# Substitutions in a minibinder against a Phycicoccus protein

The target was a septum formation-related domain-containing protein from Phycicoccus sp. Soil802, possibly a single domain of it.

Target sequence: MCIRVPEDQGFINVTVVDCRAEHQAEVMGRAALSGPKKWPGDEAMDTMALQKCREAFEPYIGLSFDESALDMDYFTADREGWQVGDRTVVCLVFDPNDDGASNRALRGVRE

Starting minibinder, 90 residues: GPRFRFDPSLEDDPAVRRAYEEYVEVVAPYAGPDVLAELRAARTETVNQAAKAVRRFLRLYMRSNGPSADPEIVRITRRHLDQLAEARAR

Predicted starting complex, target first:
């Protein structure tokens, strides 16, 4: 599945779309983070999420993240969600050459 | 030439400061007057990893600063990303 993000907004109002429609990112999987109820901070969250998403990247794309020209991002719980037990990471992949207007799926492309 | 205007000592978020340090490290070799020519001489893997570092900085900077983000910092950073993308395409 793919995600459309309006041009002048961040990930506030995303829409799930078919990957043949214009989109900005593709979901490559979901993972769970670990940790106590205390919010880990933005740096720790970024590190943990990227590590989980690197693990999902190679099976999904066919190249490791470090070899690929594709880039990744993620959604995680915010501080409030974390404190009530939300540990979800949604792993995203995108082609930076598409200028935020992709219309193809990326699974298995080995790019 | 123009100086990059981000001041890490004014940024409260350590994740943004760390991402900035990585960004500066990867673009410093290409800070000459013809960045595109220097990037075209670099290996594709090096250009790809530089672009990822620059994009990570922009993502974390925008997340931390939102509407308070300095449009000049955003513009310069996007310009570096465009140059990296153009170098890879050739």
């Amino acid at each position: 599945m793919c995600i459309r993000v309006p041009e002048d907004q961040g990930f506030i109002n995303v829409t799930v779309v078919d990957c043949r429609a214009e989109h900005q990112a593709e979901v490559m999987g979901r993972a769970a983070l670990s940790g106590p109820k205390k919010w880990p901070g933005d740096e720790a969250m970024d590190t943990m999420a990227l590590q989980k998403c690197r693990e999902a990247f190679e099976p999904y794309i066919g190249l490791s993240f470090d070899e690929s020209a594709l880039d990744m991002d993620y959604f995680t719980a915010d501080r409030e969600g974390w404190q009530v037990g939300d540990r979800t990471v949604v792993c995203l992949v995108f082609d930076p050459n598409d200028d935020g207007a992709s219309n193809r799926a990326l699974r298995g492309v080995r790019e | 030439g123009p100086r990059f205007r981000f001041d890490p000592s004014l940024e409260d978020d350590p994740a943004v400061r760390r991402a900035y340090e990585e960004y500066v490290e990867v673009v410093a070799p290409y800070a000459g007057p013809d960045v595109l020519a220097e990037l075209r001489a670099a290996r594709t893997e090096t250009v790809n990893q530089a672009a990822k570092a620059v994009r990570r900085f922009l993502r974390l900077y925008m997340r931390s600063n939102g509407p308070s983000a300095d449009p000049e910092i955003v513009r310069i950073t996007r310009r570096h990303l465009d140059q990296l993308a153009e170098a890879r395409a050739r």

The target's site was acidic, with Asp42, Glu43, Asp46 and Asp66 in helices and Asp71 and Asp73 on a strand. It also offered the hydrophobic Leu50, Phe65, Tyr74, Phe94 and Pro96, and a loop from Ser68 to Leu70.

All structures and binding outcomes here were computed, not measured. Each variant was made from, and compared with, the best design so far, called the incumbent.

## 1. Arg55Lys/Ala85Tyr

Binder Arg55, in helix 3, formed a salt bridge with target Asp71 and lay against Phe94 and Pro96. Binder Ala85 grazed target Asn97. Predicted affinity was lower than the incumbent's, and no reliable pose emerged. Lysine kept the charge but may have missed arginine's flat packing surface, though the bulky tyrosine could also have been responsible.

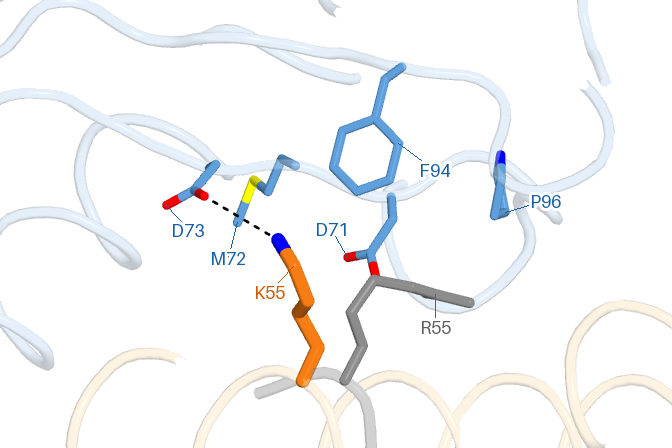
Arg55Lys near target Asp71, Phe94 and Pro96, with the old side chain gray, the new orange and target residues blue. The close-ups each come from a single predicted structure, whose polar contacts are dashed; only those that persist from model to model count as bonds in the text.

## 2. Gln49Lys/Lys52Ala

In helix 3, binder Gln49 hydrogen-bonded to the backbone of target Asp66, and Lys52 to that of Phe65, Ser68 and Leu70. The variant was a worse predicted binder, and its placement was uncertain. Alanine cannot donate side-chain hydrogen bonds to backbone carbonyls, a plausible cost.

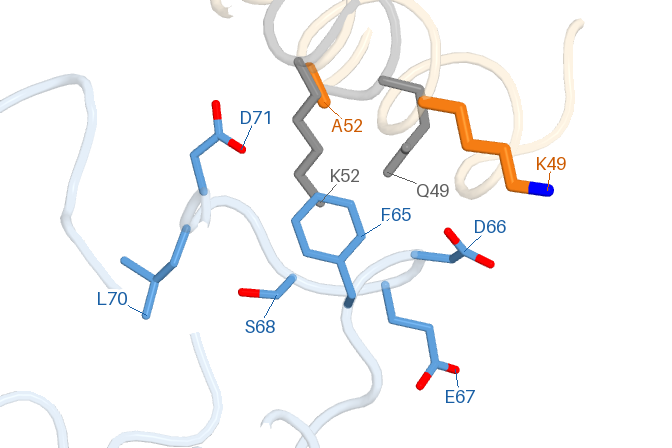
Gln49Lys/Lys52Ala beside target Phe65, Asp66, Ser68 and Leu70.

## 3. Gly1Met/Arg18Glu

Binder Gly1 had no stable contact, while Arg18, in helix 1, paired with target Glu43. Modelling indicated impaired binding and gave no dependable pose. The charge reversal may have turned attraction into repulsion.

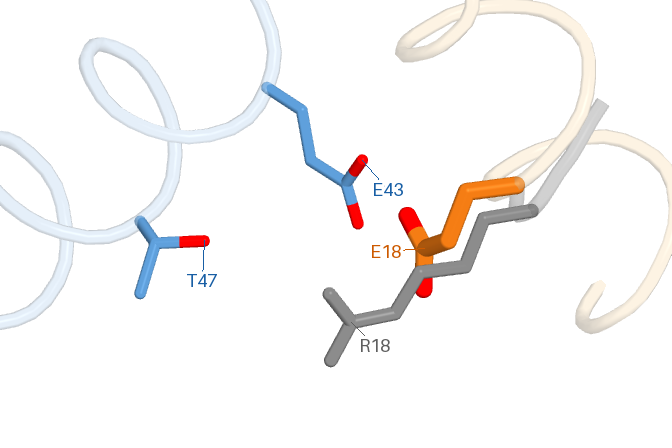
Arg18Glu with target Glu43 and Thr47.

## 4. Arg56Ala/Arg63Ala

Binder Arg56 formed a salt bridge with target Asp46. Arg63, further along helix 3, formed one with target Asp73 and hydrogen-bonded to Tyr74. Carrying both alanines, the binder was predicted to be weaker and could not be placed reliably. It probably suffered from losing positive charge opposite the aspartates.

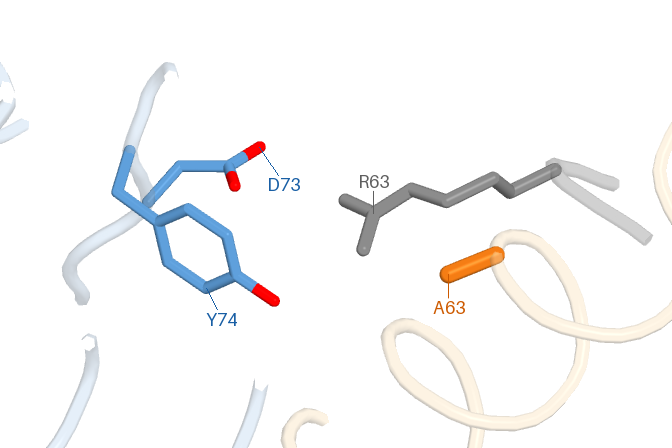
Arg63Ala with target Asp73 and Tyr74.

## 5. Asn48Val/Pro67Arg

Binder Asn48 rested against target Ala69, and Pro67 sat in a loop without lasting contact. The computed effect was neutral, so the incumbent stayed. The pose was too uncertain to explain this tolerance.

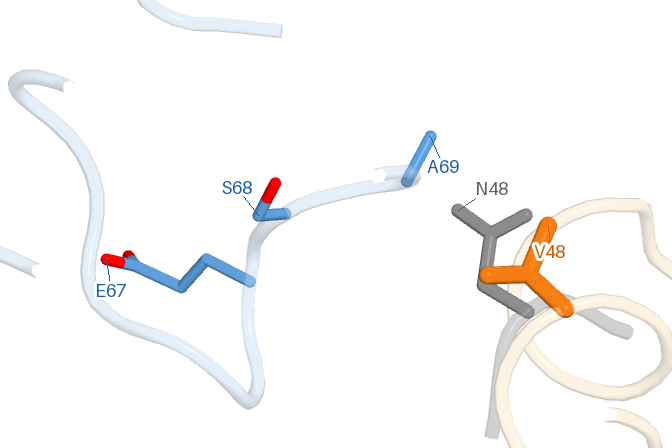
Asn48Val beside target Glu67, Ser68 and Ala69.

## 6. Arg55Tyr/Ser64Thr

Binder Arg55 still engaged target Asp71, Phe94 and Pro96, while Ser64, in helix 3, had no steady partner. The pair produced far tighter predicted binding and became the incumbent.

Binder Tyr55 packed against target Asp71, Asp73 and Phe94 and hydrogen-bonded to Asp73, while Thr64 hydrogen-bonded to target Asp42. The pose shifted: binder Asp34, in helix 2, met target Glu43 through a backbone hydrogen bond, Arg18 lost its salt bridge, and Asp13 left the like-charged target Asp42. Either substitution could have driven this rearrangement.

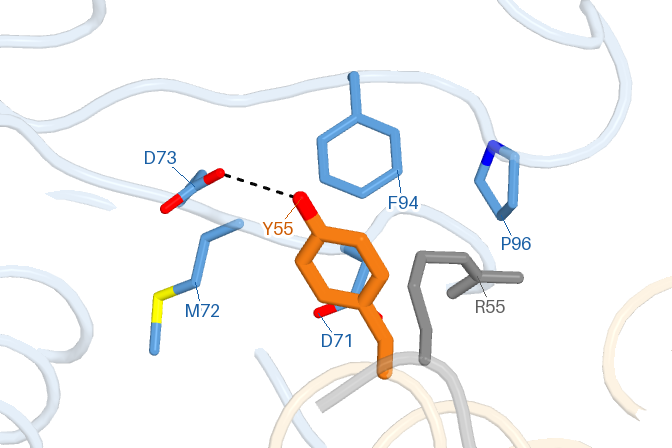
Arg55Tyr with target Asp71, Asp73 and Phe94.

## 7. Arg56His/Arg63Met

Binder Arg56 now touched target Asp46, Thr47 and Leu50, and Arg63 held target Asp73 and Tyr74. Predicted affinity was far lower, with no trustworthy pose. Neither replacement carries a dependable positive charge, so, as with the alanines, lost salt bridges were the likely cause.

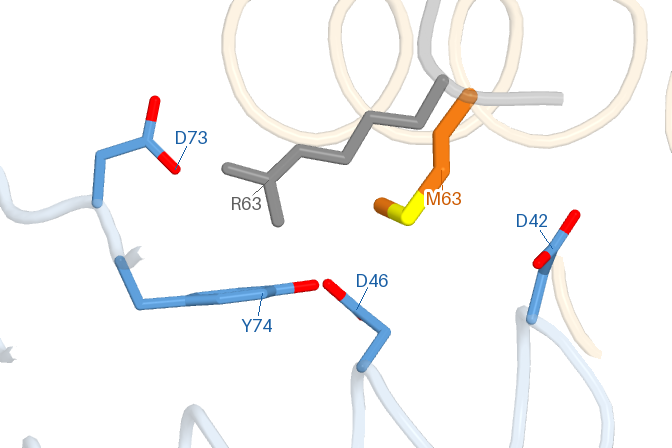
Arg63Met among target Asp42, Asp46, Asp73 and Tyr74.

## 8. Asn48Gln/Arg56Gln

Binder Asn48 hydrogen-bonded to the backbone of target Asp66 and Ser68, and Arg56 paired with target Asp46. This variant was modelled as a much worse binder.

Binder Gln48 kept the bond to target Ser68, and Gln56 packed against target Leu50 and Phe65 without a salt bridge. The pose moved, and binder Asp34 left target Glu43. Hydrophobic contact apparently did not replace the charge, although Gln48 may have contributed.

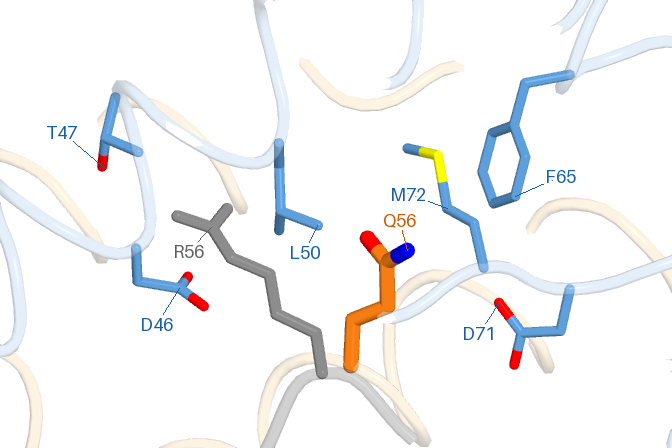
Arg56Gln with target Asp46, Leu50 and Phe65.

## 9. Ala51Phe/Arg59Asn

In helix 3, binder Ala51 brushed target Asp71. Arg59 paired with target Asp46, bonded to the Met72 backbone and packed against Leu50, Asp73 and Tyr74. Modelled binding was essentially unaltered, and the incumbent remained.

Binder Phe51 reached target Pro96, and Asn59 hydrogen-bonded to target Asp73, which Tyr55 released. The new contacts may have offset the lost ones.

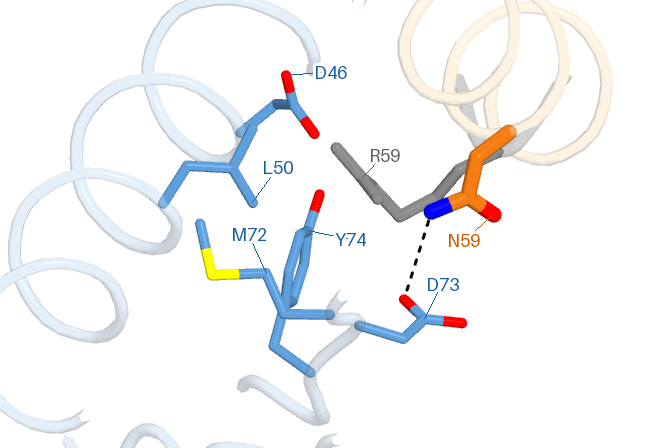
Arg59Asn with target Asp46, Met72 and Asp73.

## 10. Gly32Gln/Pro33Val

Binder Gly32 and Pro33, at the entrance to helix 2, only skimmed target Glu43. With these substitutions, the binder was expected to be much weaker.

Neither new residue held a contact, and binder Asp34 lost target Glu43. Glycine and proline have unusual backbone preferences and may have shaped the turn that presented Asp34.

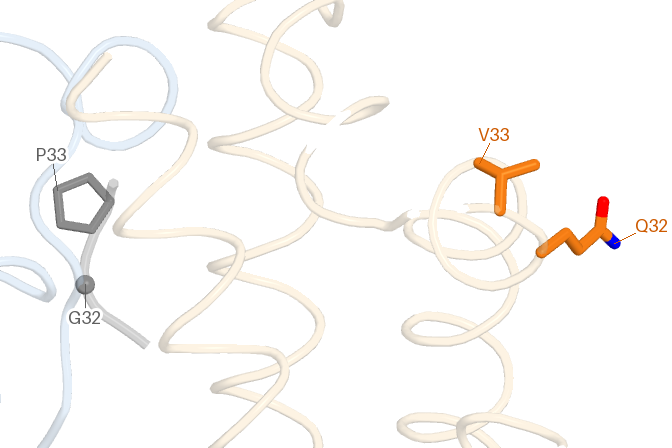
Gly32Gln/Pro33Val, with the old binder laid onto the new pose and no target residue near enough to draw.

## 11. Val35Asn/Thr64Lys

Binder Val35 made a backbone hydrogen bond to target Glu43, and Thr64 bonded to target Asp42. The prediction was strongly unfavorable.

Both contacts vanished, and the pose shifted, returning binder Arg18 to target Glu43 in place of Asp34. Lysine found no steady partner despite the acidic surface, suggesting that geometry mattered alongside charge.

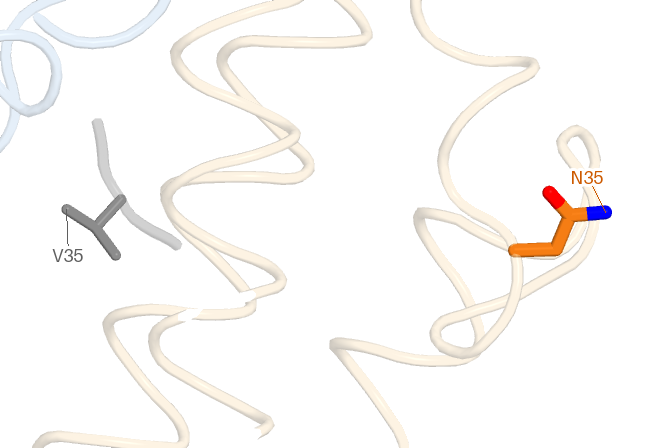
Val35Asn, with the old binder superposed on the new pose and no target residue close enough to show.

## 12. Phe6Asn/Leu60Val

Binder Phe6, in the opening loop, had no persistent contact. Leu60, in helix 3, packed against target Asp42, Glu43 and Asp46. The pair gave tighter predicted binding and became the incumbent.

Binder Asn6 stayed uninvolved, Val60 retained target Glu43 and Asp46, and Val35 gained packing against Glu43. The smaller valine may have let the target helix settle better, though its effect was not isolated.

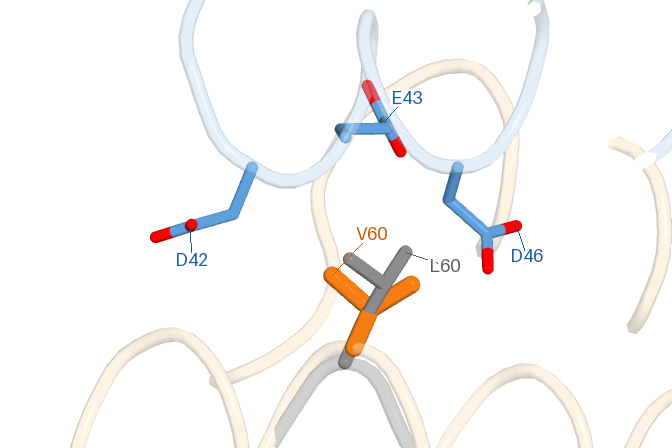
Leu60Val against target Asp42, Glu43 and Asp46.

## 13. Arg3Tyr/Asn48Trp

Binder Arg3 lightly touched target Arg110, and Asn48 bonded to the backbone of target Ser68. Computed affinity was far lower.

Binder Tyr3 packed against target Leu63, while Trp48 kept the backbone bond and leaned on target Ser68 and Ala69. These added contacts did not explain the decline.

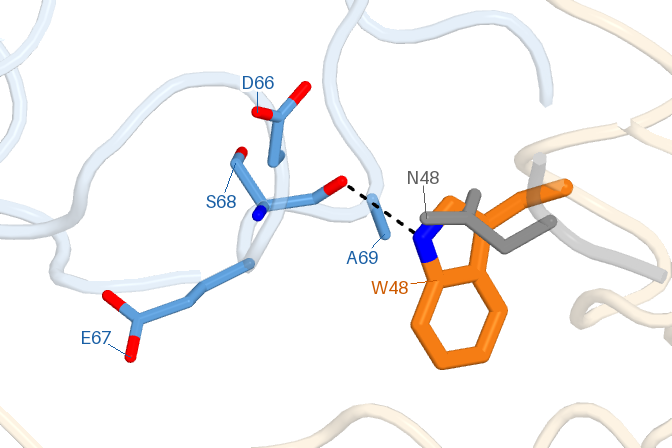
Asn48Trp beside target Ser68 and Ala69.

## 14. Asp34Lys/Lys52Asn

Binder Asp34 bonded through its backbone to target Glu43 despite their like charges, and Lys52 bonded to the backbone of target Phe65, Ser68 and Leu70. The variant was a far worse predicted binder, with no credible pose. Asparagine, like alanine earlier, lacked lysine's reach and charge, which may have outweighed any relief of repulsion at position 34.

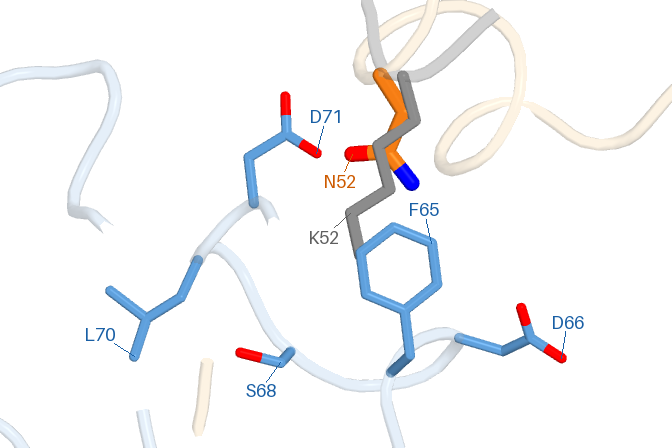
Lys52Asn with target Phe65, Ser68 and Leu70.

## 15. Phe4Ser/Tyr55Arg

Binder Phe4, in the opening loop, had no regular contact. Tyr55 hydrogen-bonded to target Asp73 and packed against Phe94. Modelled binding improved, making this the incumbent.

Binder Ser4 formed no steady contact, but Arg55 recovered its salt bridge with target Asp71 and its packing against Phe94 and Pro96. Binder Asp34 also gained a hydrogen bond to target Thr47. Arginine seemed to suit this mixed acidic and hydrophobic patch. Its return suggested that variant 6 owed its gain more to Thr64 than to tyrosine, though neither was tested alone.

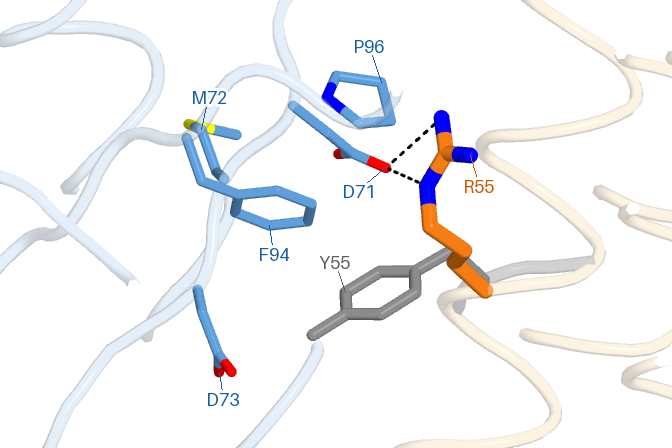
Tyr55Arg with target Asp71, Phe94 and Pro96.

## 16. Pro33Met/Asp34Tyr

Binder Pro33 made glancing contact with target Glu43, while Asp34 hydrogen-bonded to target Glu43 and Thr47. Carrying this pair, the binder was predicted to be weaker.

Both new residues bonded to target Glu43 through their backbones, but the Thr47 bond disappeared. That loss, or removing proline from the helix's start, may have cost more than easing the repulsion gained.

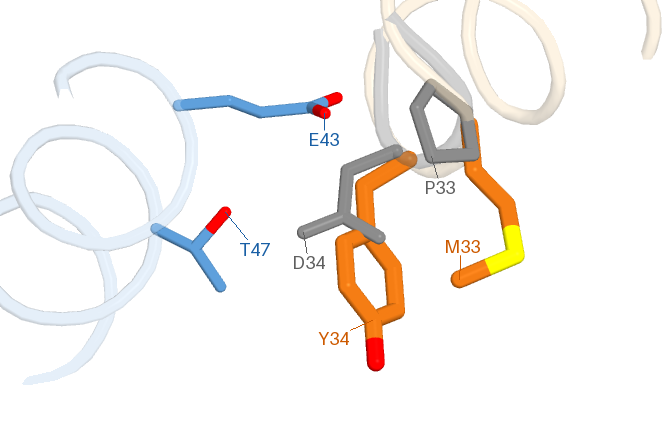
Pro33Met/Asp34Tyr with target Glu43 and Thr47.

## What this target wants from a binder

The best design was variant 15, which differed from the start by Phe4Ser/Phe6Asn/Leu60Val/Ser64Thr. It had far better predicted binding and a confidently modelled interface.

Final sequence: GPRSRNDPSLEDDPAVRRAYEEYVEVVAPYAGPDVLAELRAARTETVNQAAKAVRRFLRVYMRTNGPSADPEIVRITRRHLDQLAEARAR

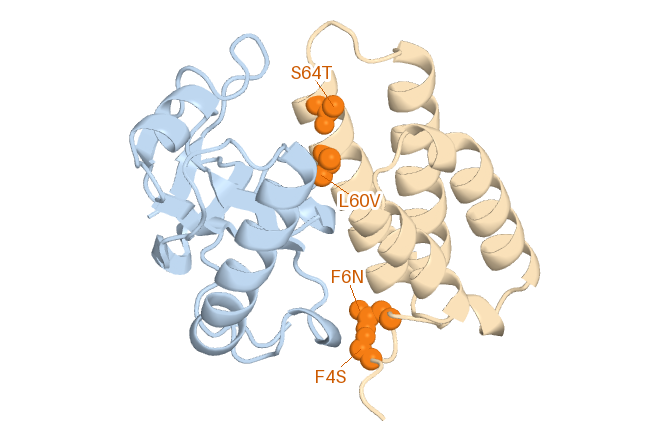
The final complex, with the target pale blue, the binder pale orange and side chains differing from the start as orange spheres.

The predictions favored long, positive side chains along binder helix 3: Lys52 for the target backbone at Phe65, Ser68 and Leu70, Arg55 for Asp71 and its hydrophobic neighbors, Arg56 for Asp46, and Arg63 for Asp73 and Tyr74. Binder Arg59 was replaceable, at least alongside Phe51. Near target Asp42 and Glu43, they favored compact residues, the hydrophobic Val60 and the hydrogen-bonding Thr64. They also favored preserving binder Gly32 through Val35, which presented backbone hydrogen bonds to target Glu43.

Substitutions always came in pairs, so single-position lessons remain inferences. With that caution, the predictions argued against removing the charge at binder positions 52, 56 or 63, enlarging Asn48, altering the start of helix 2, or adding lysine merely because the target was acidic.